# Designing a minibinder for a flavodoxin-like protein

The starting design is a 69-residue minibinder that lays its first helix against the target, a flavodoxin-like domain-containing protein from a Patescibacteria bacterium. Every structure and binding outcome here is computed, and none comes from an experiment.

Target sequence: MNIKIIYETQNGTTQYVAEVIQKQLRESGHEAILHSVKYDGMQPSLEGIDLVLFGGPTYDDGKLEKTLREFIDVYSPDLSRHKVAVFGLGNKTYPQFCVAADILEAWVKSKGGRLVVESLRVDGFPDHLEKISEYVQSLIKIS

Starting design: NDEEDDDIKDFSDEEMLALNFLQFQRLMNGDDWKKLSTKKIAKKVKKRFGKDVTEKQVKRALRYFKRRQ

Here is the predicted structure of the unmutated complex.
């Protein structure tokens, strides 16, 4: 599969999660590229992409990261022709756990996308990779 | 470990960047992070993320990271 991982990060944690996902997908023989909304632009091309991932962090106030929020306001792809998956970072200690994943899921559906696997919801700091590895295995199985 | 969770909750963005650099370094290069000085880590964090971090911030991230190895 040709896979694009579109993400934004506040403090590097979402970027680390995206890099783990990319590394594990590549180890399984897939082409996987990262796209930082901040550095690579707000209008990513999906030409030649089989699976697109969207990921982002939840702020402490339960809001989506500012740059990623701007991105979903201005980026208006037709996702009906792509396999889509979501990942988000949150903390179950807060009343609005992992709002980033909820917002991204709703936005994907509003663009005609169908989520092909259960979204990854990372609780706190990802000290252990088992949850990320399970998510990657679910992505591999769709091919 | 509640003590470690509270410590990371108090981390600044700069301390988190240093910690996430160490996580990435371990992911890609195994134990090579053990050979890096705090000064070299700060330089590599700036190269990777475009943000300055202090050696004090790197030392705090290293203490957390070492405990969780």
């Amino acid at each position: 599969m040709n896979i694009k991982i579109i993400y934004e990060t506040q403090n590097g944690t979402t970027q680390y999660v995206a890099e783990v996902i990319q590394k594990q997908l590549r180890e399984s023989g897939h082409e996987a590229i990262l796209h930082s909304v901040k550095y690579d632009g707000m209008q990513p091309s999906l030409e030649g992409i089989d699976l697109v991932l969207f990921g982002g962090p939840t702020y402490d106030d339960g809001k989506l990261e500012k740059t990623l929020r701007e991105f979903i306001d201005v980026y208006s792809p037709d996702l009906s022709r792509h396999k889509v998956a979501v990942f988000g970072l949150g903390n179950k200690t807060y009343p609005q756990f992992c709002v980033a994943a909820d917002i991204l899921e709703a936005w994907v559906k509003s663009k005609g996308g169908r989520l092909v696997v259960e979204s990854l919801r990372v609780d706190g700091f990802p000290d252990h990779l088992e949850k990320i590895s399970e998510y990657v295995q679910s992505l591999i199985k769709i091919s | 470990n509640d003590e470690e969770d509270d410590d990371i909750k108090d981390f600044s963005d700069e301390e988190m960047l240093a910690l996430n650099f160490l996580q990435f370094q371990r992911l890609m290069n195994g134990d090579d992070w053990k050979k890096l000085s705090t000064k070299k880590i700060a330089k590599k964090v700036k190269k990777r993320f475009g943000k300055d971090v202090t050696e004090k911030q790197v030392k705090r991230a290293l203490r957390y990271f070492k405990r969780r190895q």

Along binder helix 1, M16, L17 and N20 meet target N11, while M16, L19 and Q23 gather around target F125. Farther along, binder F24, L27 and M28 face the target helix bearing Y16, E19 and K23. From helices 3 and 4, binder R48 and R68 form salt bridges with target E19 and D127, respectively.

## 1. R68N

Q: What does R68N do in helix 4?

A: Predicted binding is weaker. Arginine rests against target D127 and pairs with its charge, whereas the shorter, neutral asparagine only grazes it. The lost salt bridge is the likely cost.

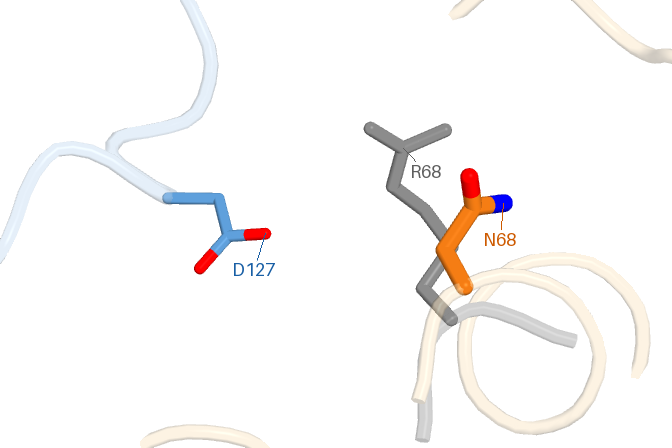
R68N beside target D127, with the old side chain gray, the new one orange and target residues blue. Dashes in these pictures mark polar contacts in a single prediction; the text counts only contacts that most of the models share.

## 2. M16Y/N20Q/R48K

Q: How does M16Y/N20Q/R48K fare?

A: It comes out far behind in the prediction, with no reliable placement on the target. Binder N20 originally hydrogen-bonds to target T13 and the N11 backbone, M16 touches target N11 and F125, and R48 pairs with target E19. Larger side chains may crowd helix 1, but no single edit can be blamed.

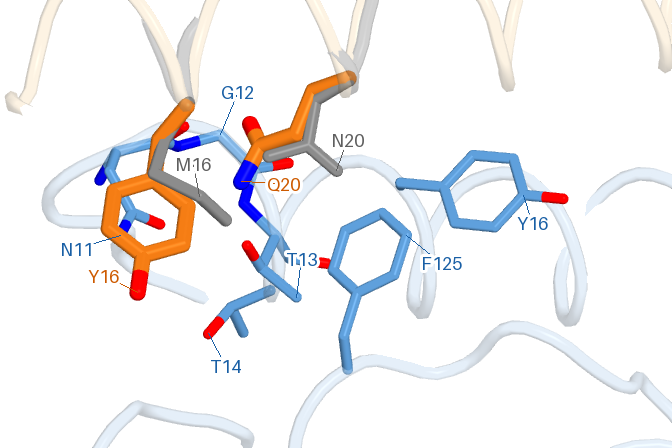
N20Q and M16Y, overlaid on the earlier pose, near target N11, T13 and F125.

## 3. M16N/F24N/F49Q

Q: What happens when M16N/F24N/F49Q introduces three amides?

A: Computed binding goes down sharply, and the pose becomes uncertain. The original hydrophobic side chains cover target N11, F125, E19 and G12, and their polar replacements probably shed water less readily to do so.

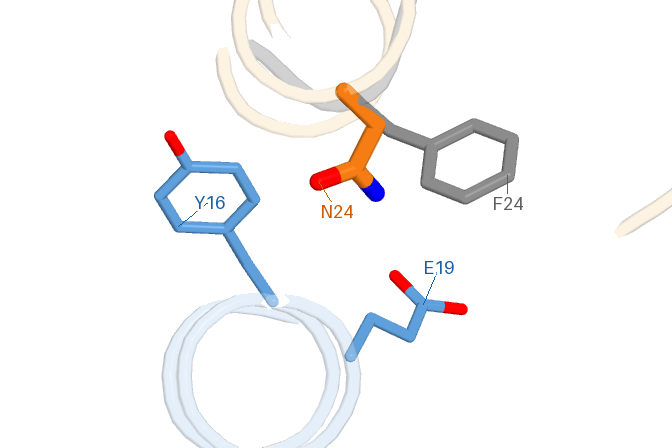
F24N, overlaid on the earlier pose, near target Y16 and E19.

## 4. F24L

Q: What follows from F24L alone?

A: The modelled interaction gets weaker. Leucine keeps this helix 1 contact with target E19 and also reaches target Y16, so the contacts do not explain the decline.

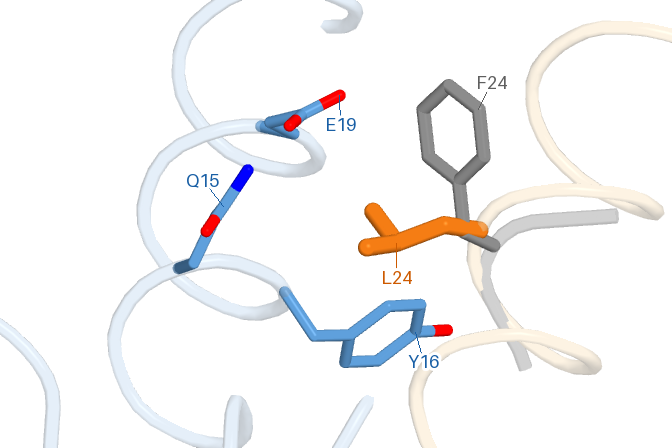
F24L beside target Q15, Y16 and E19.

## 5. N20S

Q: How does N20S, a shorter polar residue in helix 1, compare?

A: It is predicted to be damaging. Serine still touches target G12 and T13 but loses the hydrogen bonds to T13 and the N11 backbone, probably for lack of reach. Binder M16 also loses contact with target F125.

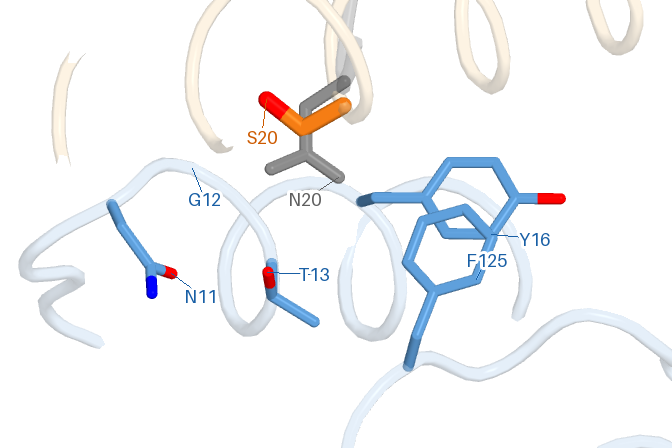
N20S beside target N11, G12 and T13.

## 6. Q23A/F24Y/F49Y

Q: What does Q23A/F24Y/F49Y do across helices 1 and 3?

A: Predicted binding is much stronger, and this variant becomes the working design. Alanine gives up glutamine's hydrogen bond to the target P126 backbone but stays against target Y16 and F125, and binder N20 now reaches F125 too. Binder Y24 still lies on target E19, while Y49 trades packing on target G12 for glancing contact with G12, Q15 and Y39. The small alanine may let helix 1 settle closer, although the three edits' contributions cannot be separated here.

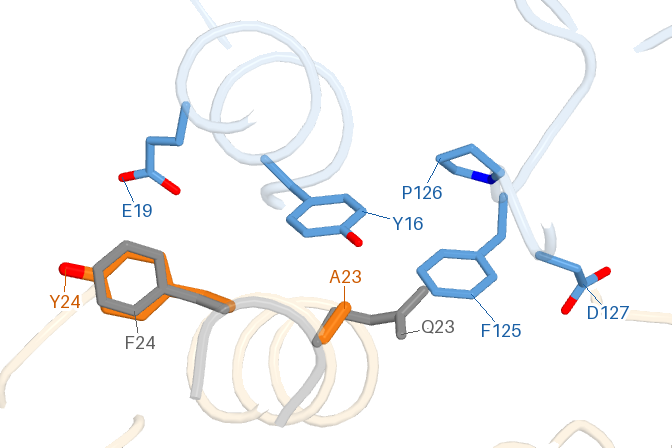
Q23A and F24Y near target Y16, E19, F125 and P126.

## 7. L17N

Q: What is the effect of L17N in helix 1?

A: Computed binding goes down steeply. Asparagine still meets target N11, but binder N20 and Y64 both lose target F125. Leucine favors a helix more than asparagine does, so it may help hold the wider interface in position.

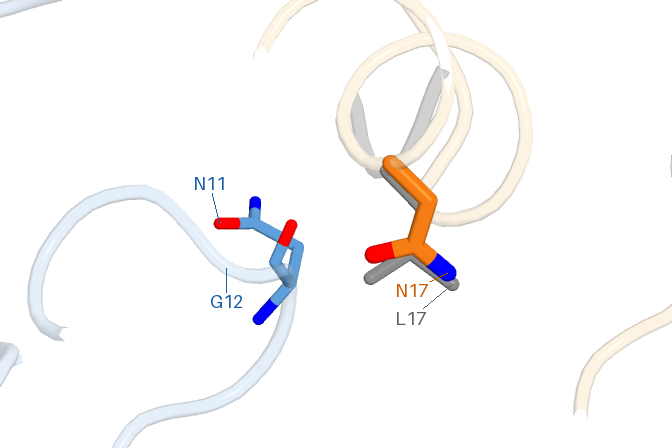
L17N beside target N11 and G12.

## 8. M16A/L19Y/Y24F

Q: Where does M16A/L19Y/Y24F leave the design?

A: It comes out far behind in the prediction. All three helix 1 positions keep their partners, and the new tyrosine hydrogen-bonds to target D127. However, binder Y64 loses its own bond to D127 and its contact with target F125, and binder L27 loses target E19. The new tyrosine may displace Y64, though the other edits could also contribute.

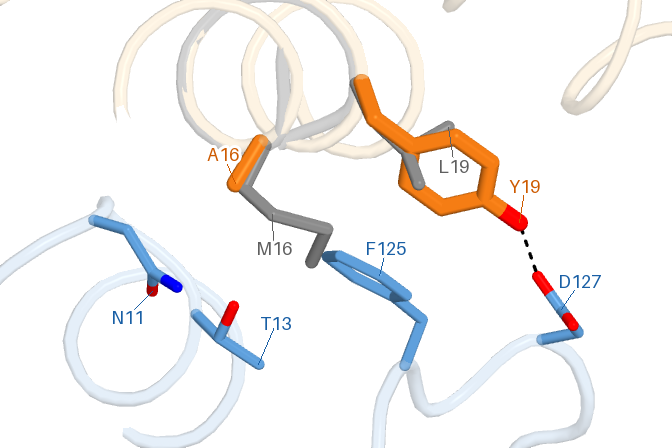
M16A and L19Y near target N11, F125 and D127.

## 9. Y49V

Q: What does Y49V change in helix 3?

A: The modelled interaction gets much weaker, and no dependable pose emerges. Tyrosine only brushes target G12, Q15 and Y39, which hardly explains so large an effect. Its ring may support the binder's own fold.

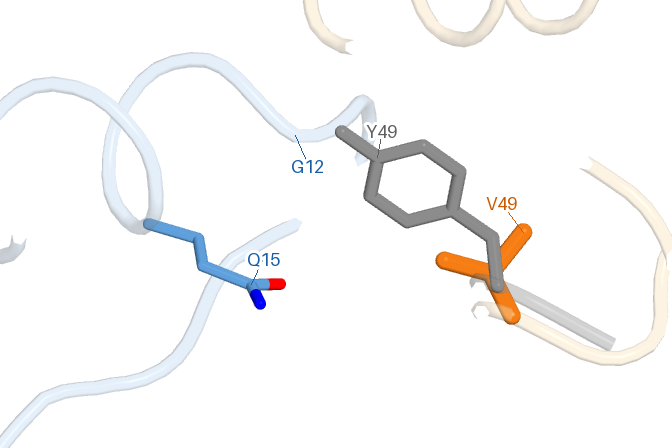
Y49V, overlaid on the earlier pose, near target G12 and Q15.

## 10. K9R/Y24D/R26H

Q: How does the design respond to K9R/Y24D/R26H?

A: The combination is predicted to be severely damaging, leaving the binder's placement unresolved. Beforehand, binder K9 touches target T93, Y24 lies on target E19, and R26 skims target Y16. Repulsion between the new aspartate and E19 is one plausible cause.

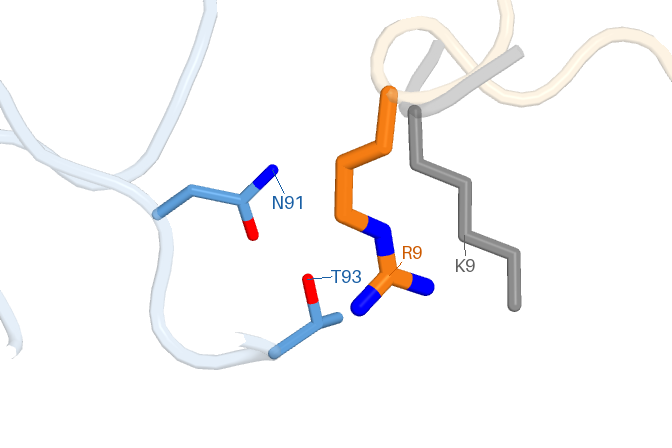
K9R beside target N91 and T93.

## 11. I8P

Q: What comes of I8P, in the loop before helix 1?

A: Computed binding goes up, and the edit joins the working design. Proline sits against target F125 as isoleucine does, so that contact alone does not explain the gain. Its ring restricts the backbone and may hold the loop in a suitable shape.

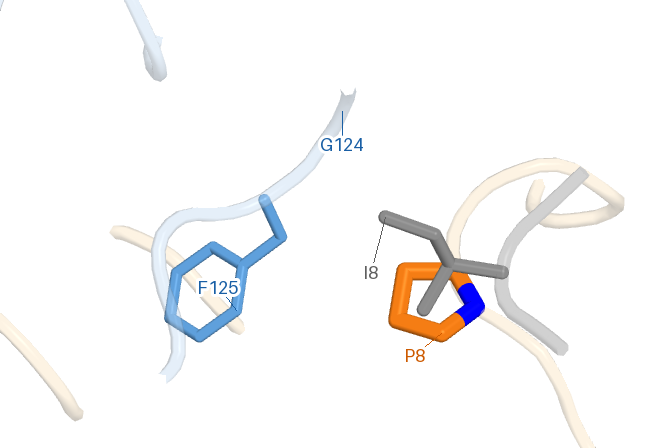
I8P beside target G124 and F125.

## 12. D13E

Q: What happens when D13E lengthens an acid in helix 1?

A: Predicted binding is about the same, and the working design keeps D13. Glutamate stays against target N11 but drops the hydrogen bond to target Q10. Binder L17's backbone bond to N11 and binder M28's contact with target K23 also disappear, at little apparent cost.

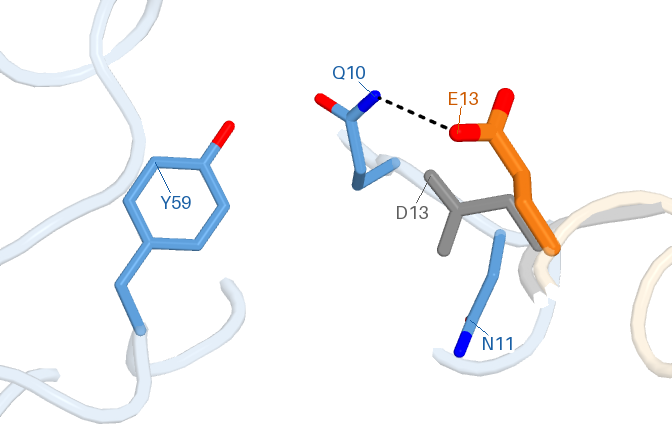
D13E near target Q10, N11 and Y59.

## 13. D13N

Q: And when D13N removes that charge?

A: The edit is predicted to be tolerated, with essentially no change, and is not carried forward. Asparagine only grazes target Q10 and N11, and binder L17 again loses its backbone bond. Neither the charge nor the Q10 hydrogen bond appears essential.

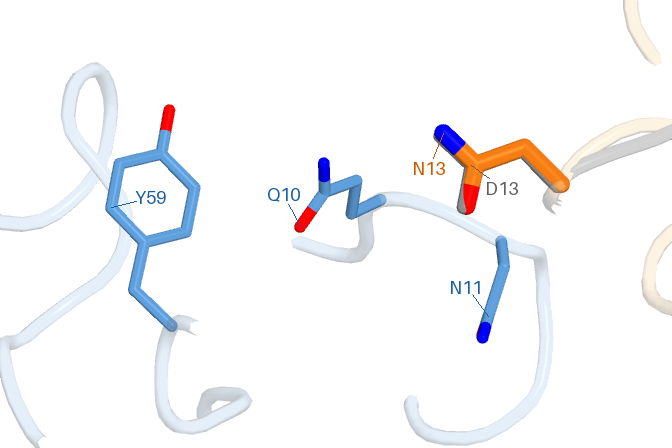
D13N near target Q10, N11 and Y59.

## 14. Y64E

Q: How does Y64E in helix 4 fare?

A: Predicted binding is far weaker. Tyrosine lies against target F125 and D127 and hydrogen-bonds to the latter, whereas glutamate finds no lasting partner. Binder R68 gains F125, but N20 loses it, and binder K9 leaves target N91 and D123. An acid probably suits neither the aromatic ring nor the negative charge at this site.

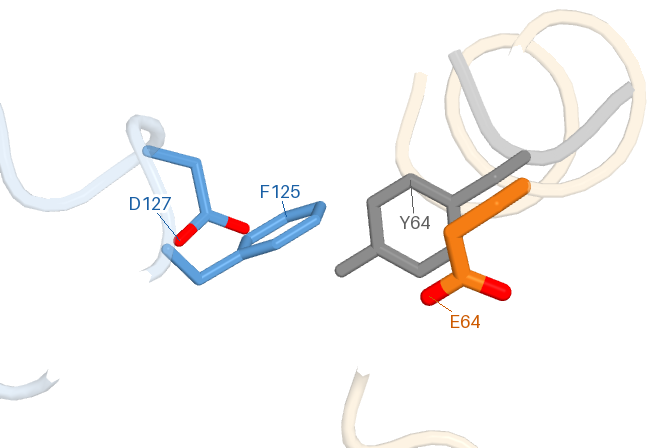
Y64E beside target F125 and D127.

## 15. A23M

Q: What does A23M do in helix 1?

A: The variant comes out behind in the prediction. Methionine keeps target Y16 and F125, but binder K9 loses target N91 and D123, and binder L17 loses its backbone bond to target N11. These distant losses suggest that the extra bulk shifts the binder.

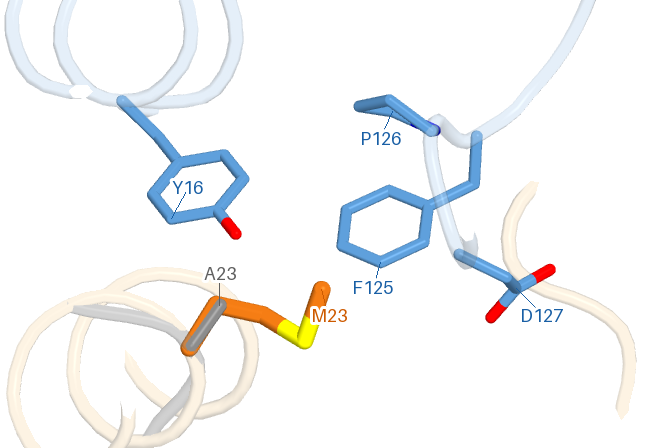
A23M near target Y16 and F125.

## 16. M16N/L17V/L27N

Q: What results from M16N/L17V/L27N along helix 1?

A: The modelled interaction gets far weaker. Binder L27 spans target Y16, E19, V20 and K23, while its replacement makes only a backbone hydrogen bond to K23. Binder positions 16 and 20 lose target F125 and M28 loses K23, although valine preserves the contacts with target N11. Reduced hydrophobic packing is a likely shared cause.

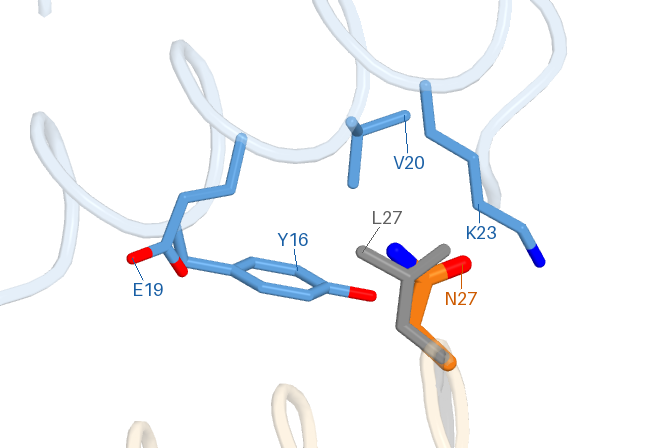
L27N near target Y16, E19, V20 and K23.

## 17. K9F/Y24K/R48E

Q: What happens when K9F/Y24K/R48E rearranges the charges?

A: Computed binding goes down. Binder K24 gains a salt bridge to target E19, but E48 loses arginine's bridge and puts a like charge near E19 while hydrogen-bonding to target Q15. Binder F9 keeps target N91 without lysine's bridge to target D123, and binder M28 loses target K23. Together the losses seem to outweigh the new pairing.

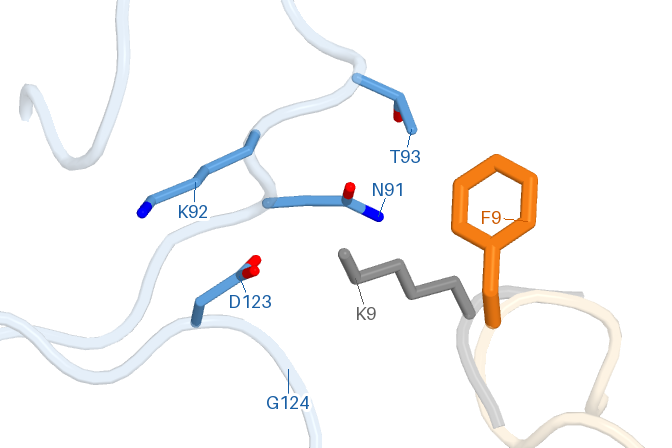
K9F near target N91 and D123.

## What this target wants from a binder

The best design overall carries I8P/Q23A/F24Y/F49Y. Its predicted binding is much stronger than the starting design's, and its interface is modelled with confidence.

Final design: NDEEDDDPKDFSDEEMLALNFLAYQRLMNGDDWKKLSTKKIAKKVKKRYGKDVTEKQVKRALRYFKRRQ

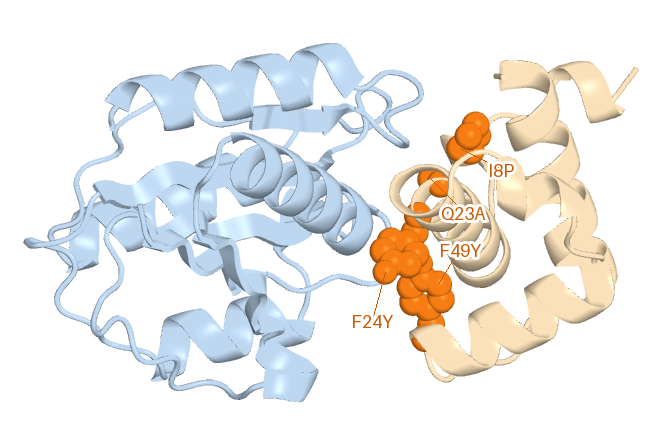
The final complex, with the target pale blue, the binder pale orange and side chains that differ from the start as orange spheres.

The predictions favor surrounding target F125 with binder P8, M16, L19, a small A23 and an aromatic Y64. Near target N11 and T13, they favor leucine at binder position 17 and a hydrogen-bonding asparagine at 20, while position 13 accepts aspartate, glutamate or asparagine. Aromatic rings are preferred at binder positions 24 and 49, as is arginine at 68 opposite target D127.

Combined edits suggest, less directly, keeping binder M16 and L27 hydrophobic, and keeping K9 and R48 positive opposite target D123 and E19. The predictions argue against bulk at binder position 23, shortening N20, polar replacements in the hydrophobic face of helix 1, and acids facing target E19 or D127.